Editing a minibinder for a DinB-like protein

The target is a bacterial DinB-like domain-containing protein: MKVEERAQLINQYREGITLVEDALQGVSEAELDYQPTPERWTIRQIIHHLADSEITSGIRLRRLLAEESPDIISYDQDYFAIALRYNLRPIESALQLYKWVRTTTLEILEFMDVEQWNRKGNHSEIGEYSATLWLQLYAEHGINHARQIRANREAFERSKR

The starting minibinder is: MLSELLSLPREERFKEIVKRFAENPKLISSLTAEEFLELIEVLKESAFDEGLGVTFSEGMKLREAFEEIGFSKYPGAEEFISLINQIISFFI

Predicted structure:
Amino acid sequence: MKVEERAQLINQYREGITLVEDALQGVSEAELDYQPTPERWTIRQIIHHLADSEITSGIRLRRLLAEESPDIISYDQDYFAIALRYNLRPIESALQLYKWVRTTTLEILEFMDVEQWNRKGNHSEIGEYSATLWLQLYAEHGINHARQIRANREAFERSKR
Amino acid sequence: MLSELLSLPREERFKEIVKRFAENPKLISSLTAEEFLELIEVLKESAFDEGLGVTFSEGMKLREAFEEIGFSKYPGAEEFISLINQIISFFI
């Protein structure tokens, strides 16, 4: 991976914090709990997924750097939403968790050298999992869910007409 | 083959398309440009859906296969990758 490409991915990763906050500007409780279709998450569920995914991504990166060939275990996001009661919980602490886990992870990314970017673990579903792959997967995660939040808000506004 | 997949019930169609192309990536290279654009439209229908039974592994295989064989050949290449990444975001 070229230095410029990595820098762009890190910038996208950073932007996710602001883009999620912007997508939620002025959101109401009714919007948070609106389910556009049975196949879609509510915004409340998306926010709790962002927080729990950030915990997962944060520990994965740290283990890639601090452990030799760590096992990276996949998780069941649908079952997390049910078992951890995403639709029943307030969003404020989840948003802070997302922000501060990502912020401290960005501090680590800033100091990583080439050997650290090449460190690898074993992912339960896809096999070899490097710190570089970690960045490629998580760089747009916040951007993509911010887009999903905006789509839900648009669907809510259409439902009121 | 694409016509066969499009005849499936809506709730099965997306999953079966992803599964077959992930299992045999060379199928992407056999599509005409028109067929590839039709594939994109099907993926768009479910890009924000969860619970469709597509695995993270299947999404990654499809992304890697397309990156290997397809970017300059298909006018929808960037949109396809964006849709796959949107879907993968659900699982990470």

All structures and binding outcomes here are computational predictions, not experimental measurements.

Problem: The binder's Phe90, in its last helix, rests against the target's Trp41. Is Phe90Pro an improvement over the starting design?

Solution: No, it is predicted to be a large step backward, and the start remains the working design. The candidate has no reliable bound position. Proline lacks a backbone NH and may distort the end of the helix.

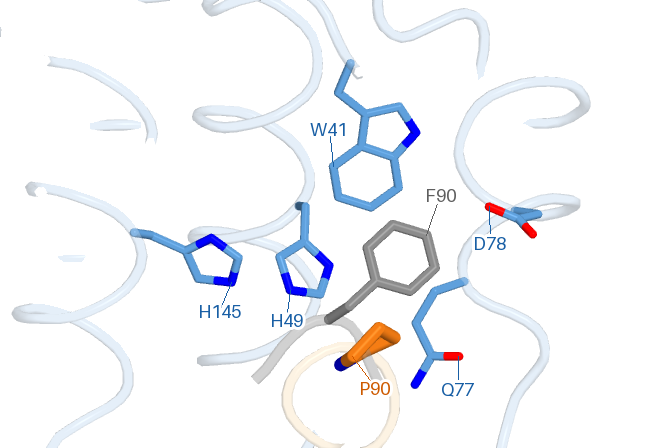
Phe90Pro overlaid on the earlier pose near target Trp41 and His145, with the old side chain gray, the new one orange and target residues blue. Here and below, any dashes link polar atoms that lie close in one sampled model; the text goes by what most predictions agree on, which may be fewer bonds.

Problem: Ser57, in the binder's fifth helix, grazes target Glu125 and Ile126, while Phe90 meets target Trp41. Does Ser57Leu/Phe90Leu count as a gain in binding?

Solution: No, predicted binding falls sharply. No trustworthy complex emerges to explain why, and the effects of the two leucines cannot be separated.

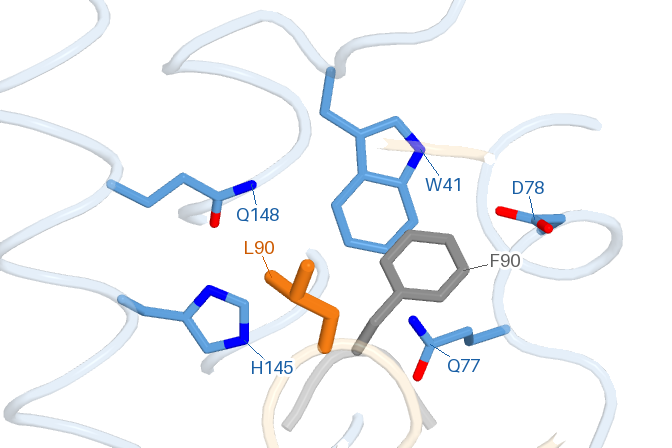
Phe90Leu near target Trp41, Gln77 and Asp78.

Problem: The binder's Phe56 lies against target His123, Glu125, Ile126 and Leu137. Its terminal Ile92 nestles among target Leu137, Tyr138 and His141, with backbone hydrogen bonds to Ser53 and Tyr75. Does Phe56Thr/Ile92Leu raise, lower or preserve binding?

Solution: It lowers predicted binding, and the binder's placement becomes uncertain. Threonine offers less nonpolar surface than phenylalanine, and leucine branches differently from isoleucine, so either could loosen the fit around target Leu137.

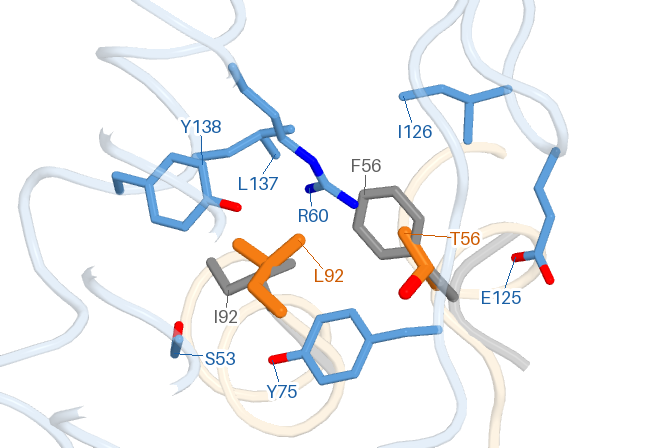
Phe56Thr/Ile92Leu near target Ile126, Leu137 and Tyr138.

Problem: The binder's Ser89 hydrogen-bonds to target Asn144 and, through its backbone, to His141 and His145. Ser57 only brushes the target. What should we expect from Ser57Tyr/Ser89Gln?

Solution: Binding is likely much impaired, with no dependable pose. Glutamine may be too long for the place serine occupies against the target helix, though the bulky tyrosine could also be responsible.

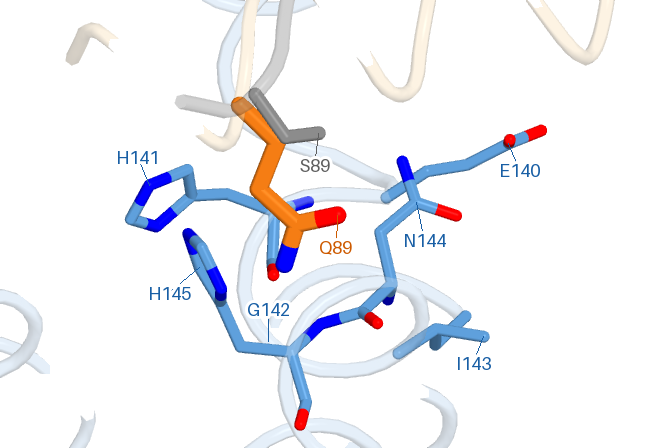
Ser89Gln overlaid on the earlier pose near target His141, Asn144 and His145.

Problem: Phe90Tyr adds a hydroxyl to the binder ring that touches target Trp41. Does it improve on the working design?

Solution: No, predicted binding is far worse. The hydroxyl may be hard to accommodate, but without a credible complex that remains a guess.

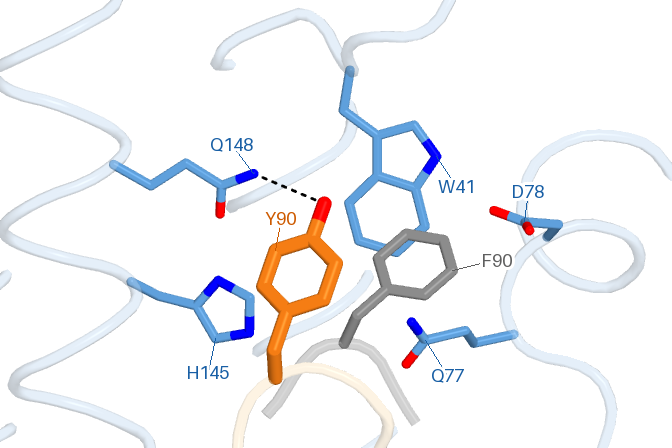
Phe90Tyr near target Trp41, Asp78 and His145.

Problem: In a binder loop, Phe48 sits against target Arg40, Arg147, Gln148 and Ala151. Nearby, the binder's Glu50 touches target Trp41 and shares a backbone hydrogen bond with Glu39. Does Phe48Trp/Glu50Phe gain binding?

Solution: No, the computed loss is large, and the candidate cannot be placed with confidence. Two larger aromatic side chains may crowd this loop, although either alone might do the damage.

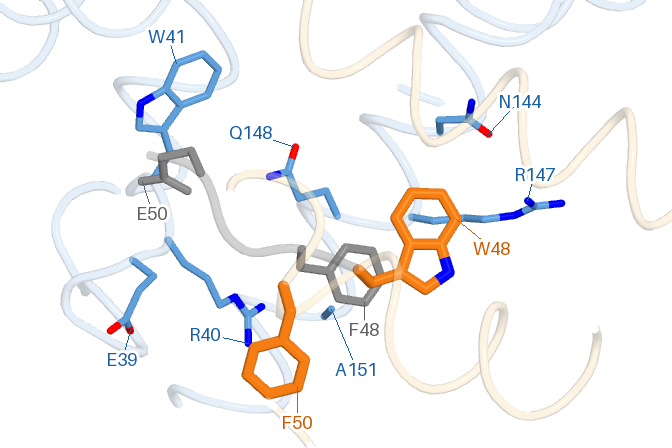
Phe48Trp/Glu50Phe near target Glu39, Arg40, Trp41 and Arg147.

Problem: Consider Phe90Tyr/Ile92Trp, which enlarges the binder residues facing target Trp41 and the patch around Tyr138. Does binding rise, fall or hold?

Solution: It is predicted to fall steeply, leaving no reliable arrangement to inspect. Phe90Tyr already does this alone, so we learn little about the tryptophan.

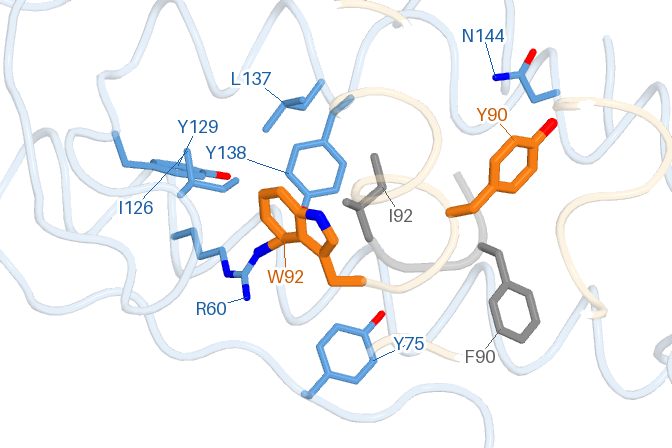
Phe90Tyr/Ile92Trp with target Tyr75, Leu137 and Tyr138.

Problem: The binder's Met60, in the fifth helix, leans on target Leu137, and its Ser89 bonds to target His141, Asn144 and His145. What is the outlook for Met60Glu/Ser89Thr?

Solution: Expected binding is much weaker, and the pose is uncertain. A charge beside leucine could be costly, as could a branched threonine in the helix. The working design is still the start.

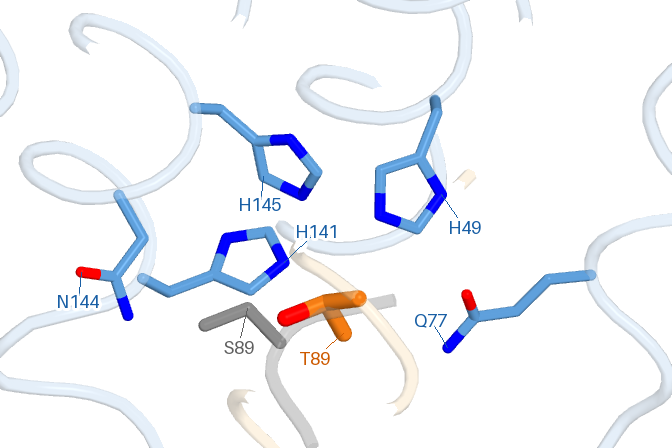
Ser89Thr near target His141, Asn144 and His145.

Problem: Glu50Arg reverses the charge of the binder loop residue that contacts target Glu39 and Trp41. Is it an improvement?

Solution: Yes, a large predicted improvement, and it becomes the working design. Arg50 keeps the earlier contacts, forms a salt bridge with target Asp78, hydrogen-bonds to the backbone of Pro38 and Glu39, and lies along Glu39 and Arg40. The binder's Leu52 also reaches target Glu39. A long, positive side chain probably suits these acidic neighbors much better than another acid.

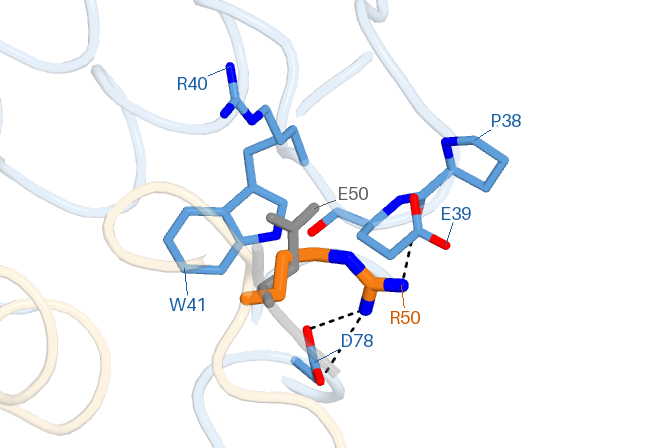
Glu50Arg among target Pro38, Glu39, Arg40, Trp41 and Asp78.

Problem: The binder's Ser57 makes only glancing contact with target Glu125 and Ile126. Should Ser57Met be considered a gain in binding?

Solution: No, it loses predicted binding. Met57 settles against target Ile126, but the binder's Met60 loses that same partner, and its Leu52 leaves target Glu39. The new methionine may simply displace a useful neighbor.

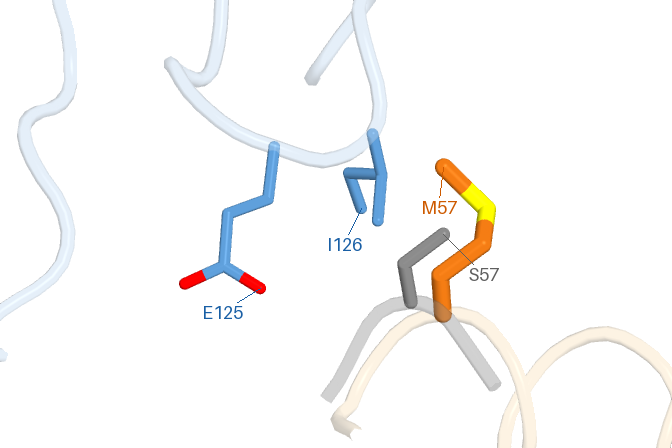
Ser57Met beside target Glu125 and Ile126.

Problem: Consider Arg50Val, which replaces the binder arginine that runs along the target's Pro38 to Trp41 loop and pairs with Asp78. Does it raise, lower or preserve binding?

Solution: It lowers modelled binding. Valine retains the backbone bond to target Glu39 and the contact with Trp41, but the salt bridge and side-chain hydrogen bonds vanish, as does the binder's Leu52 contact. Reach and charge both appear useful here.

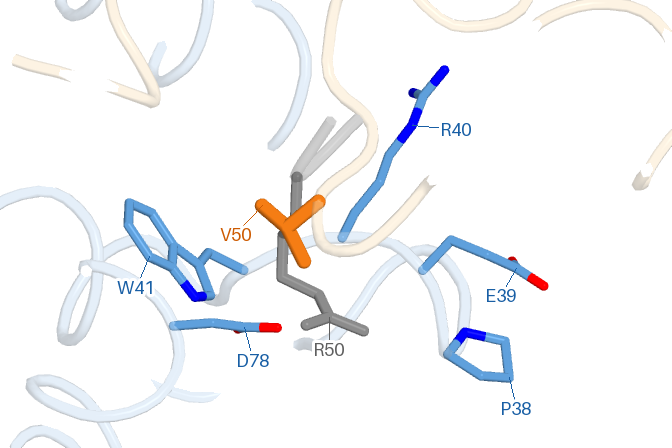
Arg50Val near target Glu39, Trp41 and Asp78.

Problem: Arg50Lys puts an amine in place of the binder's guanidinium group, which engages target Asp78 and the loop backbone. What outcome is expected?

Solution: Binding is likely comparable, and Arg50 stays. Lysine keeps the backbone bond and touches target Glu39, Arg40, Trp41 and Asp78, though without a salt bridge. Elsewhere, binder Ser57 gains a backbone bond to target Glu125, binder Leu52 loses its contact, and binder Arg10 nears the like-charged target Arg40. A long, positive side chain may matter more than arginine's particular bonds.

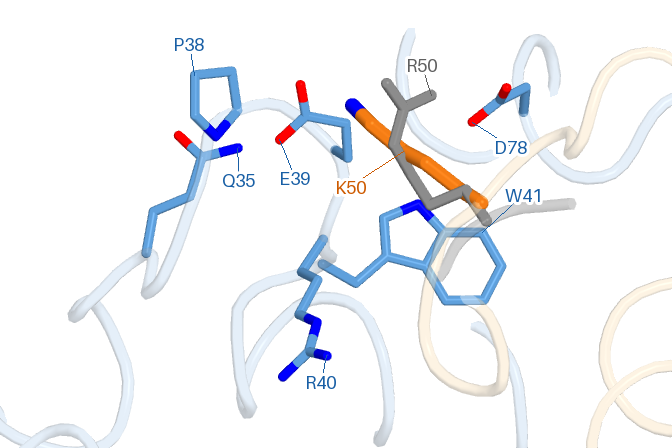
Arg50Lys near target Glu39, Arg40, Trp41 and Asp78.

Problem: In the binder's last helix, Asn85 bonds through its backbone to target Asn144, and Phe90 now contacts target Trp41, Gln77 and Asp78. Is Asn85Ser/Phe90Asn an improvement?

Solution: Yes, predicted binding improves, and both edits join the working design. Ser85 adds hydrogen bonds to target Glu140 and Asn144, while Asn90 only skims Gln77 and His145. Binder Glu45 gains a backbone bond to target Arg40, and Ser89 shifts its packing from target His145 to Asn144. The binder gives up Arg50's bond to target Pro38 and the Leu52 contact. The new polar bonds may outweigh the lost ring, but neither edit is tested alone.

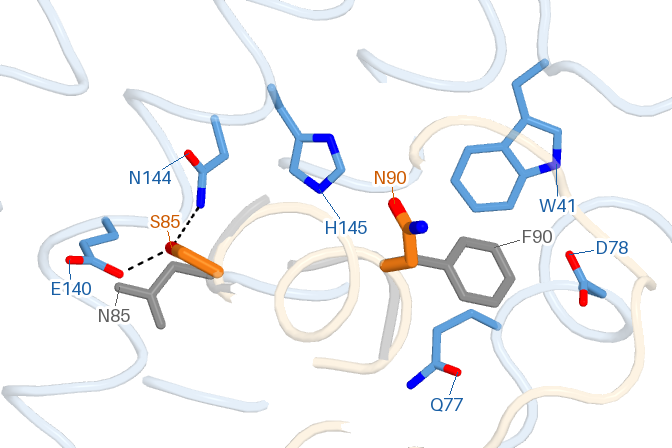
Asn85Ser/Phe90Asn near target Trp41, Gln77, Glu140 and Asn144.

Problem: Lys44, in the binder's fourth helix, hardly reaches target Arg40, while Ile92 sits among target Leu137, Tyr138 and His141. Does Lys44Met/Ile92Trp gain binding?

Solution: No, it suffers a large predicted loss. Met44 makes no lasting contact. Trp92 touches the same patch and bonds to target Gln77 and Leu137, but loses the backbone bonds to Ser53 and Tyr75. Binder Ser89 also loses its bonds to target Asn144 and His145. New links from binder Phe56 to target Glu125 and binder Arg63 to target Glu140 do not compensate. The big ring plausibly shifts the binder's tail, though Lys44Met may contribute.

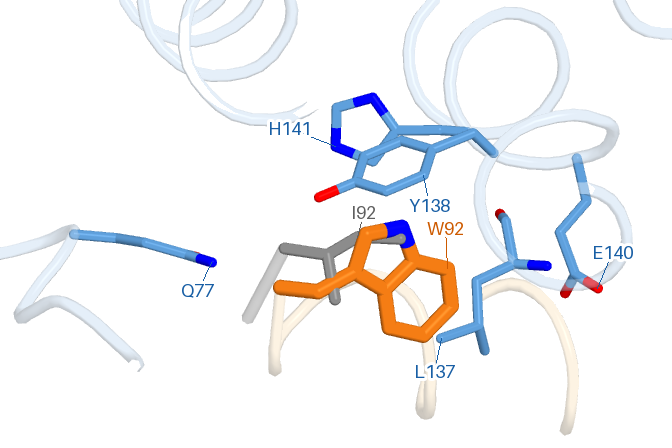
Ile92Trp near target Gln77, Leu137, Tyr138 and His141.

Problem: Consider Phe56Ala, at the binder position facing target His123, Glu125, Ile126 and Leu137. Does binding rise, fall or hold?

Solution: Computed binding falls a long way. Alanine just brushes target Glu125, and a new contact between binder Met60 and target Leu133 cannot make up the difference. This single edit suggests that the ring's broad surface is a major anchor.

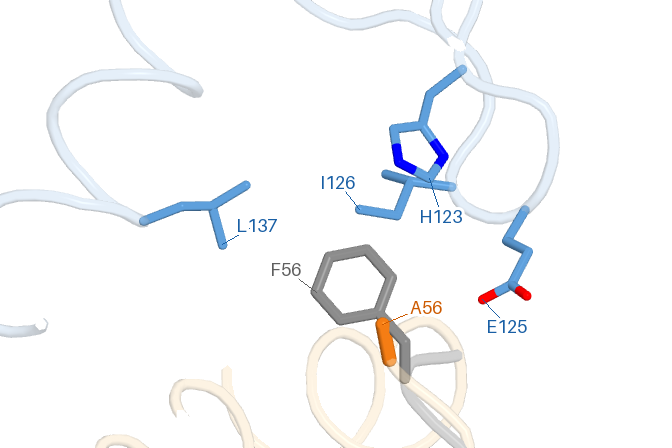
Phe56Ala near target His123, Glu125, Ile126 and Leu137.

Problem: The binder's Phe48 lies among target Arg40, Arg147, Gln148 and Ala151, and its Ser85 bonds to target Glu140 and Asn144. What should we expect from Phe48Ala/Ser85Tyr?

Solution: Binding is predicted to be badly impaired, with no convincing pose. Alanine removes a ring suited to lying against arginines, and tyrosine probably cannot reproduce serine's short-range bonds. Either could explain the loss.

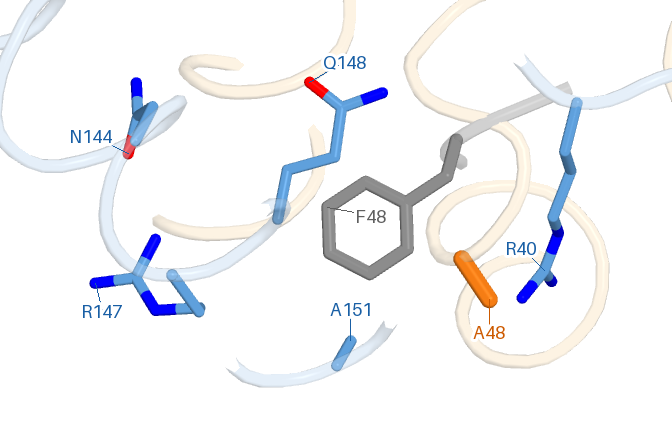
Phe48Ala overlaid on the earlier pose near target Arg40, Arg147, Gln148 and Ala151.

The best design carries Glu50Arg/Asn85Ser/Phe90Asn, has a confidently modelled interface and is predicted to bind far better than the start: MLSELLSLPREERFKEIVKRFAENPKLISSLTAEEFLELIEVLKESAFDRGLGVTFSEGMKLREAFEEIGFSKYPGAEEFISLISQIISNFI

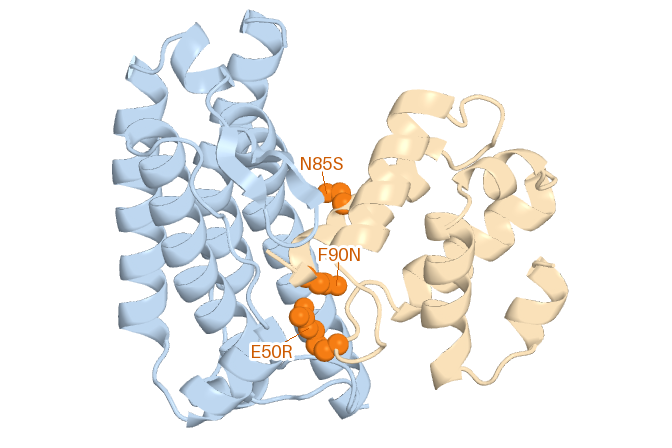
The final complex, with the target pale blue, the binder pale orange and the side chains changed by Glu50Arg/Asn85Ser/Phe90Asn as orange spheres.

For this target, the predictions most clearly favor a long, positive side chain at binder position 50, beside target Glu39, Trp41 and Asp78, and a broad ring at 56, against target Ile126 and Leu137. Paired edits give less direct support for keeping Phe48 by the target's arginines, nonpolar Met60 by its Leu137, small hydrogen-bonding serines at 85 and 89 by its Asn144, and Ile92 with its backbone bonded to target Ser53 and Tyr75.

Binder position 90 can do without a ring, at least when asparagine arrives together with Ser85, but the predictions argue against proline or tyrosine there. They also disfavor glutamate or valine at 50 and a small residue at 56, and every candidate that enlarges Ser57 or Ile92 is expected to bind less well.